# Side-chain substitutions in a nanobody designed against a DUF4376 protein

## The starting design

The target was a DUF4376 domain-containing protein from Paracoccaceae, and the binder was a nanobody of 112 residues, numbered here sequentially rather than by an antibody scheme. Nothing was assayed: all structures and effects on binding were computed.

Target sequence: MSKTGRPGRRDEVDEERDRRITAGFTFQGHVFDCDAASRQNISGAATLAIGAMASGALAGDLRWHGAADDFAWLSQNNAAVPMDSQTVFAFGAAAAEHVRLHVFAARVVKDMALIPNDYQDDSYWPS

Starting binder sequence: EVQLVESGGGLVQAGGSLRLSCVASGINIRGRILAWYRQPPGNERDWVATIYEGATVYADSVKGRFTVSRDNAKNTLYLQMNSLEPEDTATYYCWDSDDEIWGQGTLVTVSS

Here is the predicted structure of the unmutated complex.
Amino acid sequence: MSKTGRPGRRDEVDEERDRRITAGFTFQGHVFDCDAASRQNISGAATLAIGAMASGALAGDLRWHGAADDFAWLSQNNAAVPMDSQTVFAFGAAAAEHVRLHVFAARVVKDMALIPNDYQDDSYWPS
Amino acid sequence: EVQLVESGGGLVQAGGSLRLSCVASGINIRGRILAWYRQPPGNERDWVATIYEGATVYADSVKGRFTVSRDNAKNTLYLQMNSLEPEDTATYYCWDSDDEIWGQGTLVTVSS
């Protein structure tokens, strides 16, 4: 297959970026959803976790959110992964980094003189 | 055996600076969630700062004055404390997420 690119493929690179983002991200050995709704929920949880830490939640406290049950997040394989407030902050950071790395990888590809026909090859994208 | 050992505490005048270190052994700090807490005399432990990968977050009371960082090659977490105030007087502890362990602490006393 030719590696020569063609003009006008920027939308296709953006679609590949979004496909990879929404495929999910690995955090602490589990894969989590990273669709738009998940990103909003993760960001909200991270904000609340920082507030909980500032209000006296200690590391290791799984009830930092103030409910009767341990706080947990469902992985793509439906494992309930317990997370204290420190872990939820790190989880939000991991989600944001996953998006950031893909956005910049897509930018590199789109800024090539001709976008390569093999732009979907894993070598252009974060692992 | 996993250990976290804090050092660098001492007596300093208000407005001064100190740099705390937390040396880890028995674990590799790369990829870990690391935090600083402090316990003022007669009070409960308060969160100070957290670092995960390149991300940092600080308690409002220390923002702009304290900087958390790490050196993975030395397996060490740092806390640079500038513009110290008497209310920063506390025993400072480092914490690691995976082993849920605390160091023994290092005392910082800020005099007026």

The nanobody sat on a largely nonpolar, helical surface. From CDR1, Ile33 packed against the target's Gln86, Thr87 and Ala90. In CDR2, Thr50 lay against Gln86 and Phe89 and hydrogen-bonded to the former, Tyr52 met Phe27 and Ala90, and Val57 met Ile50 and Phe89. Framework Trp47 covered the target's Met53 and Ala54, while framework Tyr37 rested on Leu58 and Ala59, with hydrogen bonds to Gln86 and the Ala59 backbone. From CDR3, Trp95 packed against Ala59 and Gln86.

Each variant was built on, and compared with, the running best. All substitutions were in the binder.

## E100K

Variant E100K behaved in the predictions as an improved binder. Neither glutamate nor lysine at this CDR3 position made a lasting target contact, so the contacts offered no direct explanation. Elsewhere, binder Tyr37 gained a hydrogen bond to the backbone of target Ala57, and binder Trp102 settled against Ala59. This variant became the running best.

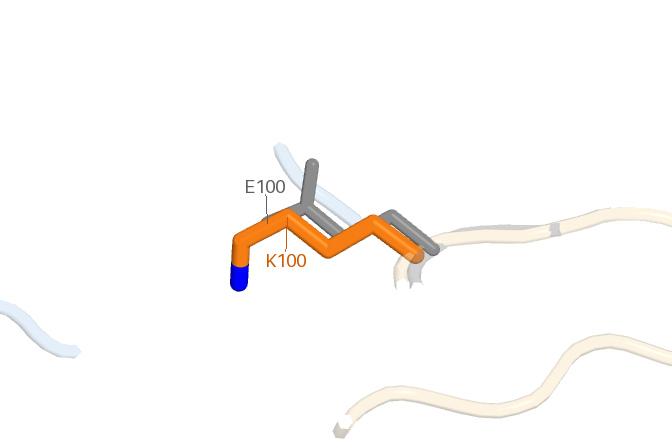
E100K, with the old side chain in gray and the new in orange; target residues, blue in these close-ups, are too distant to appear here. Dashes in these pictures mark polar contacts in a single prediction; the description keeps to bonds found in a majority of the models.

## Y52M

Predicted binding dropped sharply with Y52M. Tyr52 had packed against the target's Phe27 and Ala90, whereas the methionine variant could not be placed reliably. Methionine is hydrophobic but flexible, which suggested that this patch needed the flat, rigid face of a ring.

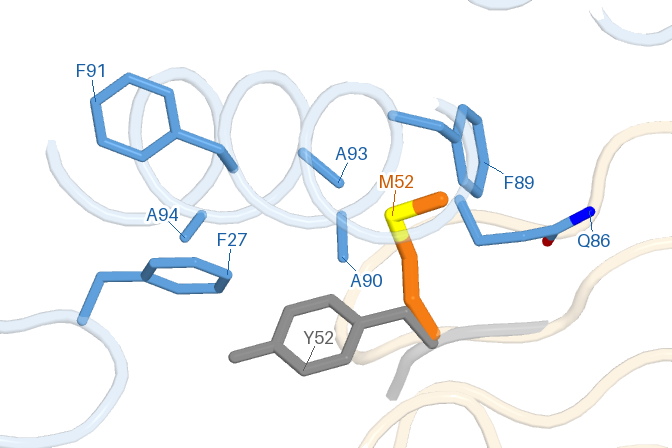
Y52M laid onto the earlier pose, near target Phe27, Phe89 and Ala90.

## I33S

Given I33S, the binder was expected to bind the target far worse. Ile33 had rested on the target's Gln86, Thr87 and Ala90; Ser33 instead touched and hydrogen-bonded to Asp111, in a different pose. A small polar side chain probably supplied too little packing to hold the original arrangement.

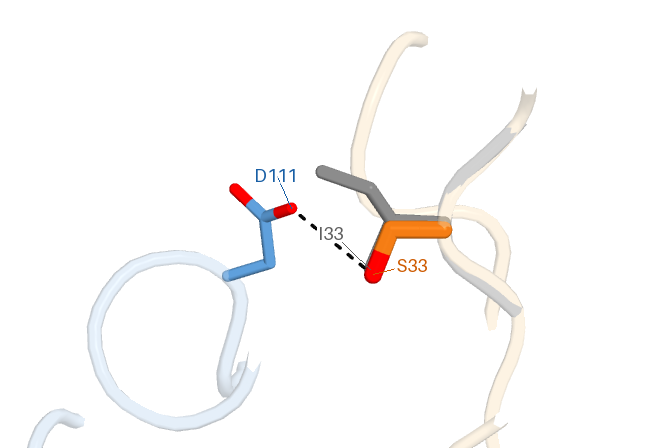
I33S beside target Asp111, with the old binder laid onto the new pose.

## Y52R/T56E

Variant Y52R/T56E was modelled as a severely compromised binder, with no dependable pose. Arginine put a charge where tyrosine had met the target's nonpolar Phe27 and Ala90, and glutamate replaced a threonine that only grazed Phe89. Either charge could have been costly to bury.

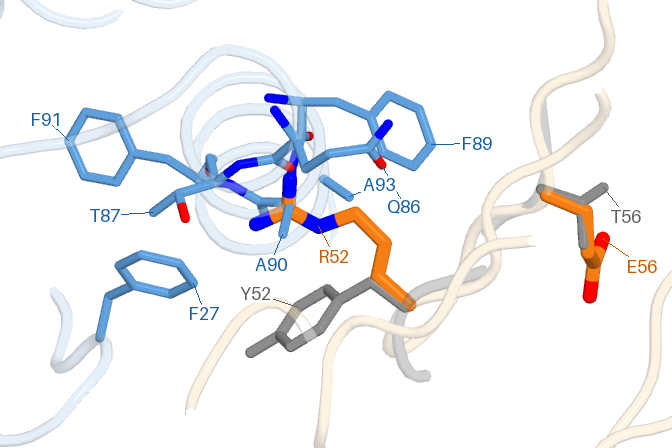
Y52R/T56E laid onto the earlier pose, near target Phe27, Phe89 and Ala90.

## I33R/Y52R

Computed binding fell steeply with I33R/Y52R, and no convincing complex emerged. Both original side chains had packed on target Ala90, with Ile33 also reaching Gln86 and Thr87, and Tyr52 reaching Phe27. Long, charged replacements presumably suited this uncharged surface poorly, although their effects could not be separated.

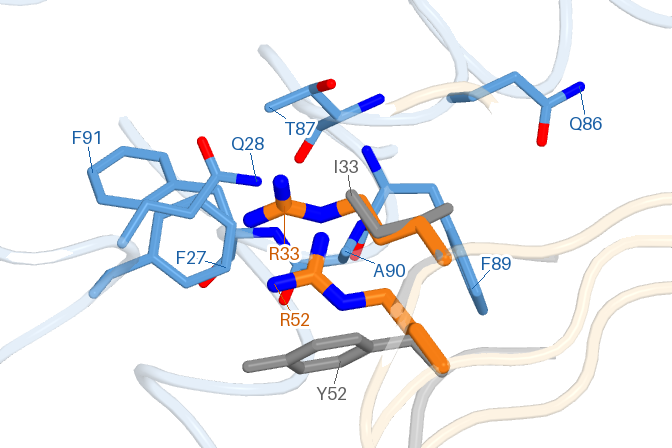
I33R/Y52R laid onto the earlier pose, near target Phe27, Gln86, Thr87 and Ala90.

## I33Y

With I33Y, the binder was predicted to bind much more weakly. The pose changed, and Tyr33 left the Gln86 helix to pack on the target's Val108 and Asp111 and hydrogen-bond to the backbones of Val108 and Met112. Since both serine and tyrosine displaced the binder, the original site appeared to favor a nonpolar side chain of intermediate size.

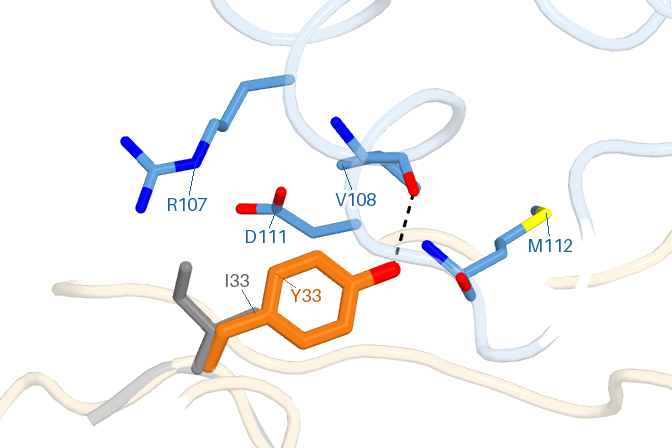
I33Y near target Val108, Asp111 and Met112, with the old binder laid onto the new pose.

## Y52L/V57L

Variant Y52L/V57L behaved computationally as a much poorer binder, whose placement was uncertain. Leucine removed the ring facing the target's Phe27 and Ala90 and lengthened the side chain facing Ile50 and Phe89. Both positions stayed hydrophobic, so shape was the likelier problem at one or both.

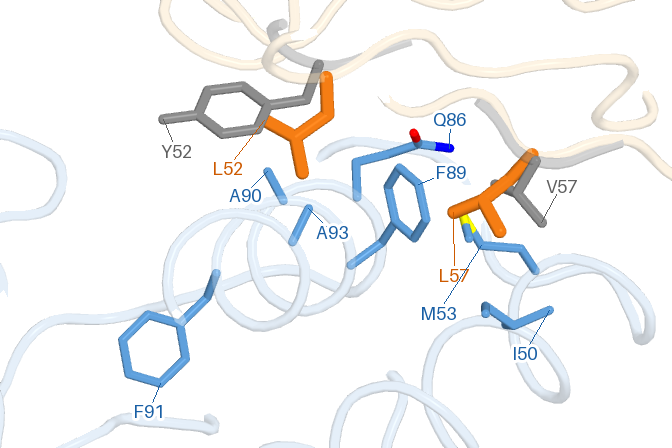
Y52L/V57L laid onto the earlier pose, near target Ile50, Phe89 and Ala90.

## D98E

Predicted binding dropped with D98E. Asp98 in CDR3 had only brushed target Gln28, and the longer glutamate kept no persistent contact. The hydrogen bond from binder Tyr37 to the Ala57 backbone also disappeared. Charge was conserved, and these small changes did not clearly account for the decline.

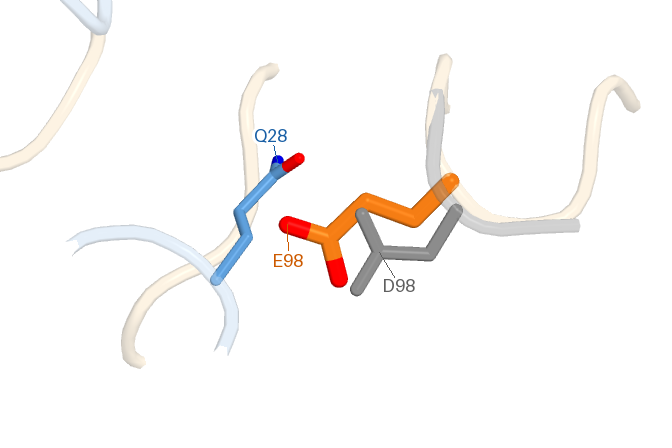
D98E beside target Gln28.

## T50I

A binder carrying T50I was expected to bind far worse. Thr50 had hydrogen-bonded to target Gln86 while packing on it and Phe89; with isoleucine, no trustworthy pose was found. Replacing the hydroxyl with an ethyl group removed the hydrogen-bonding partner and added bulk, and either may have mattered.

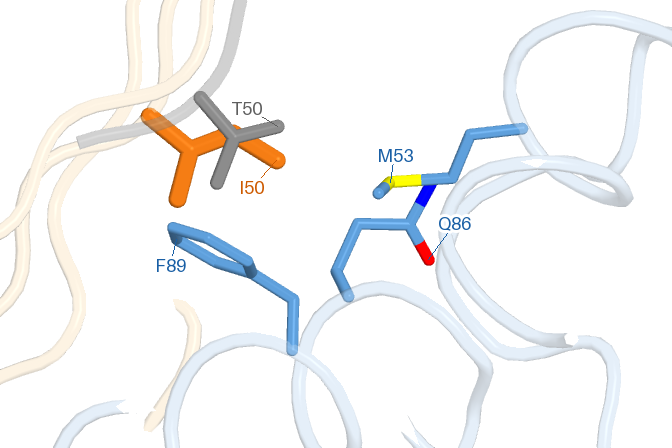
T50I near target Met53, Gln86 and Phe89.

## Y52H/V57G

Variant Y52H/V57G was modelled as a compromised binder. His52 preserved the packing on the target's Phe27 and Ala90, consistent with a preference for a ring. Gly57, however, lost valine's contact with Ile50 and scarcely reached Phe89, and binder Trp47 no longer packed on Ala54. The lost packing was a plausible cause, but histidine was not tested alone.

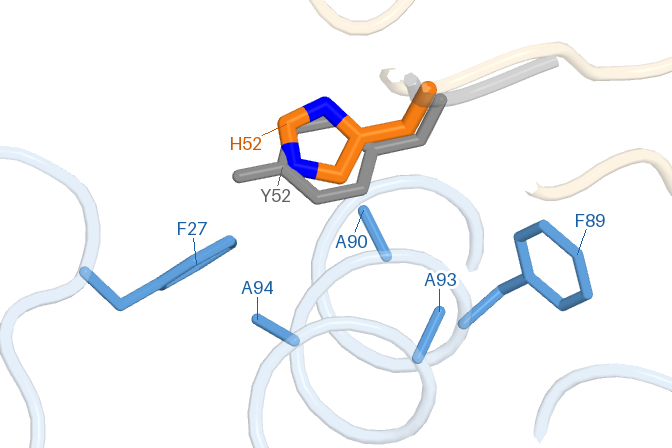
Y52H near target Phe27, Phe89 and Ala90.

## I33Q

Modelled binding declined greatly with I33Q, and the binder could not be positioned with confidence. Glutamine is not much larger than isoleucine, but it is flexible and ends in a polar amide. It apparently could not reproduce the compact packing against the target's Gln86, Thr87 and Ala90.

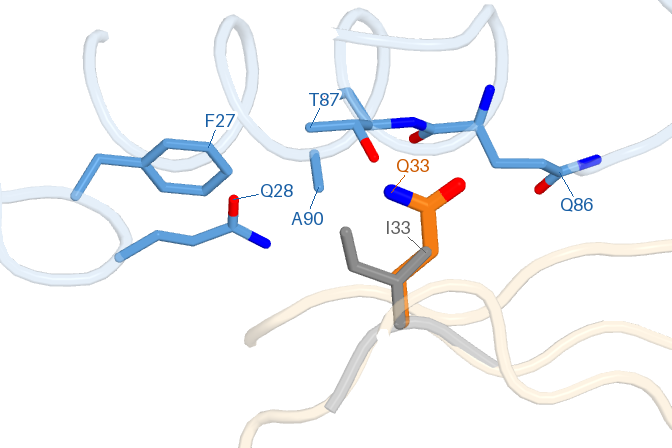
I33Q laid onto the earlier pose, near target Gln86, Thr87 and Ala90.

## T50F/T56W

Given T50F/T56W, the binder was predicted to bind far less well, and its pose was unresolved. Phenylalanine could not retain the Thr50 hydrogen bond to target Gln86, and tryptophan added a large ring where Thr56 had just skimmed Phe89. Crowding by either residue was a reasonable further explanation.

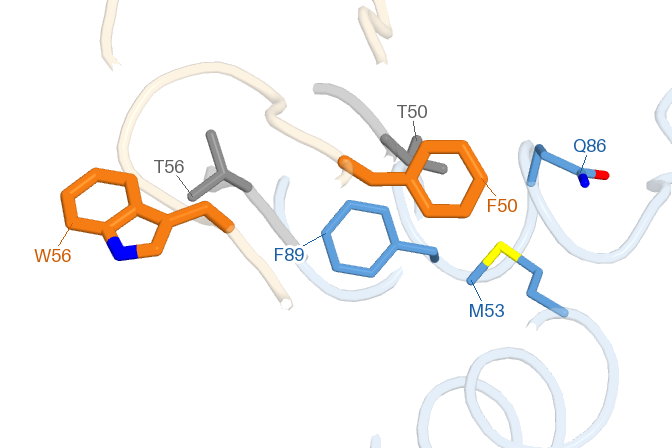
T50F/T56W near target Met53, Gln86 and Phe89.

## S97E/D98F

Variant S97E/D98F emerged from the calculations as a heavily compromised binder. Ser97 had made no stable contact; Glu97 hydrogen-bonded to target Thr87 but came close to the like-charged Asp84. Phe98 lost the aspartate's marginal contact with Gln28. Binder Tyr37 also lost its bond to the Ala57 backbone, and Trp102 its packing on Ala59. The loss could not be assigned to either substitution or to the charge pairing alone.

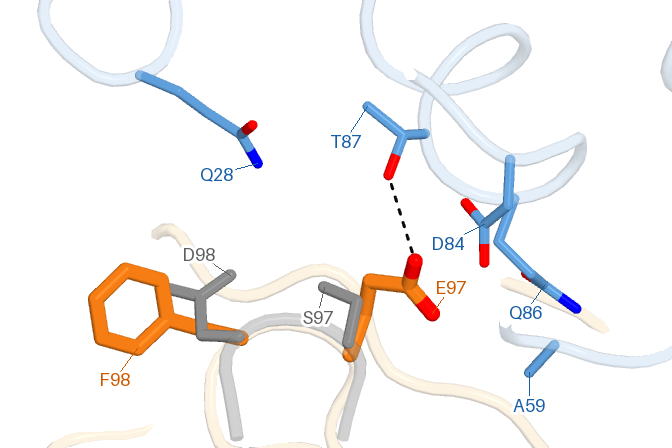
S97E/D98F near target Gln28, Asp84 and Thr87.

## Y52L

Predicted binding dropped markedly with Y52L alone, and no reliable pose replaced the tyrosine's packing on the target's Phe27 and Ala90. This substitution was therefore sufficient to produce a loss like that of Y52L/V57L. As with methionine, an aliphatic chain seemed a poor stand-in for the ring.

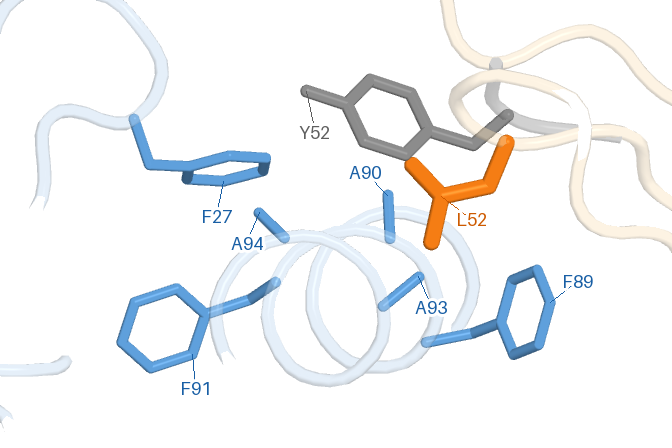
Y52L laid onto the earlier pose, near target Phe27, Phe89 and Ala90.

## T50N/Y52A

With T50N/Y52A, the binder was expected to bind much worse, and the complex was poorly defined. Alanine removed the ring that had met the target's Phe27 and Ala90, while asparagine changed the reach and geometry of the polar group facing Gln86. Ring loss could have sufficed, so asparagine's own effect remained unknown.

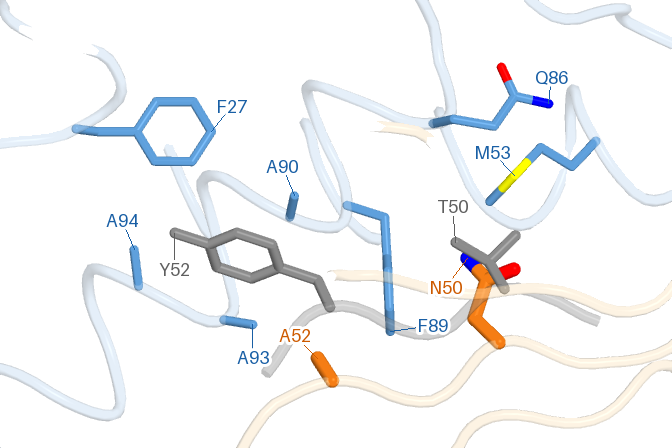
T50N/Y52A near target Phe27, Gln86, Phe89 and Ala90.

## T50S

Variant T50S behaved in the model as roughly equivalent to the running best. Serine kept the hydrogen bond to target Gln86 and the contact with Phe89, though it no longer packed on Gln86. Binder Tyr52 and Ala55 gained contact with Phe89, while Tyr37 lost its bond to the Ala57 backbone. A small hydroxyl side chain thus seemed sufficient, with the methyl group dispensable. Thr50 was retained.

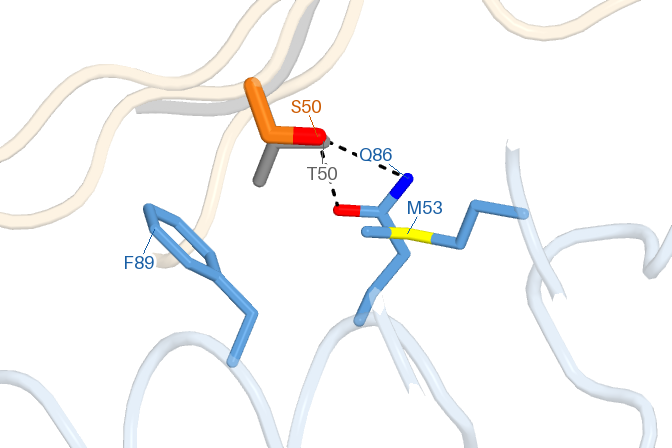
T50S near target Met53, Gln86 and Phe89.

## R32D

Computed binding rose with R32D. Neither arginine nor aspartate at this CDR1 position engaged the target persistently, but binder Ala55 now packed on Phe89 and Trp102 on Leu58. The benefit was presumably indirect, perhaps through loop conformation or charge distribution. R32D joined E100K in the running best.

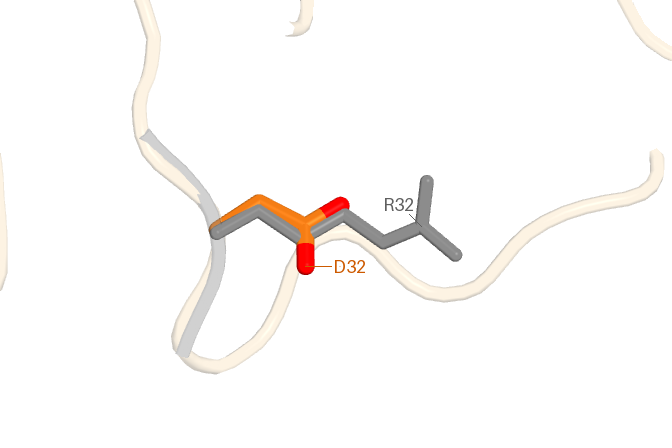
R32D, with no target residue near enough to be drawn.

## R30E/S97D

Given R30E/S97D, the binder was predicted to bind better. Position 30 made no sustained contact before or after. Ser97 had lightly touched the target's Asp84, Gln86 and Thr87, whereas Asp97 packed on Gln86 and hydrogen-bonded to Thr87. It also lay near Asp84, but binder Lys100 now formed a salt bridge with that residue, which may have offset the repulsion.

The improvement came even though binder Tyr37 lost its packing on Leu58 and its bonds to the Ala57 and Ala59 backbones. Neither substitution was tested alone, and both were carried forward.

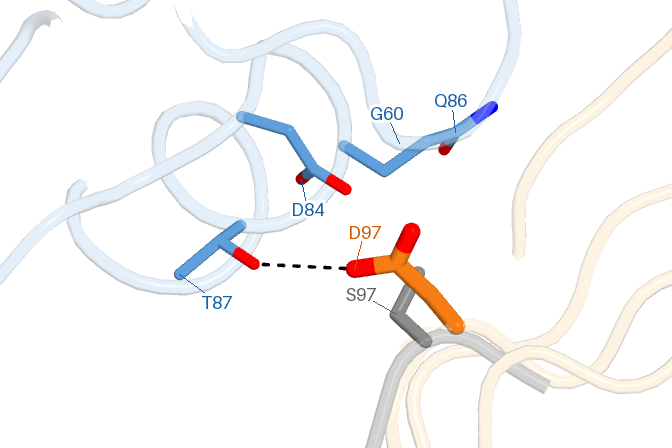
S97D near target Gly60, Asp84, Gln86 and Thr87.

## I33V/Y52S

Variant I33V/Y52S was modelled as a far weaker binder. The pose shifted, and neither smaller side chain held a consistent contact, leaving behind the former packing on the target's Phe27, Gln86, Thr87 and Ala90. Because the ring was removed at the same time, the tolerance for valine at position 33 was not established.

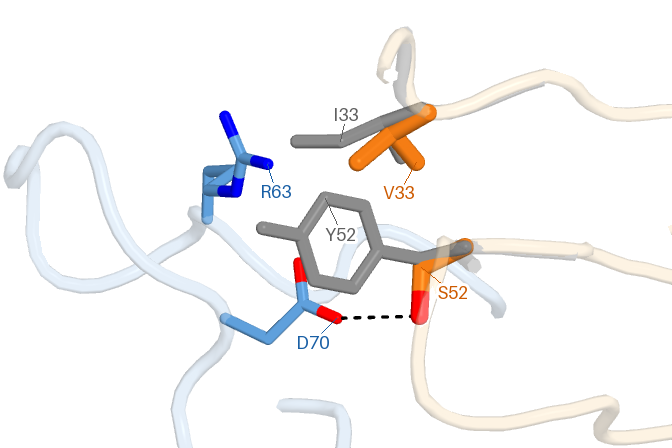
I33V/Y52S with target Arg63 and Asp70, the old binder laid onto the new pose.

## The resulting design and the target's preferences

The best design overall carried R30E/R32D/S97D/E100K. It was predicted to bind far better than the starting design, with a confidently modelled interface.

Final binder sequence: EVQLVESGGGLVQAGGSLRLSCVASGINIEGDILAWYRQPPGNERDWVATIYEGATVYADSVKGRFTVSRDNAKNTLYLQMNSLEPEDTATYYCWDDDDKIWGQGTLVTVSS

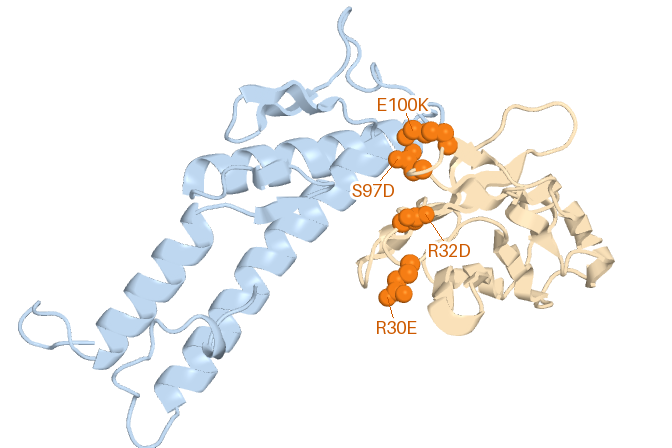
The final complex, with the target in pale blue, the binder in pale orange and the substituted side chains as orange spheres.

The predictions favored preserving the central contacts: a compact, nonpolar isoleucine at binder position 33 against the target's Gln86, Thr87 and Ala90; a small hydroxyl residue, threonine or serine, at 50 for Gln86; and an aromatic ring, preferably tyrosine, at 52 against Phe27 and Ala90. Val57 and Ala55 completed the packing around target Phe89. Binder Trp47 covered Met53 and Ala54, and Tyr37, Trp95 and Trp102 gathered on Ala59, though these aromatic residues were never varied.

The predicted gains came from charge changes around this core. They favored binder Lys100 opposite target Asp84, with Asp97 bonded to Thr87, and acidic residues in place of the CDR1 arginines, although positions 30 and 97 were only improved together. The predictions argued against polar or bulky replacements at 33, larger nonpolar residues at 50, loss of the ring at 52 and lengthening of Asp98.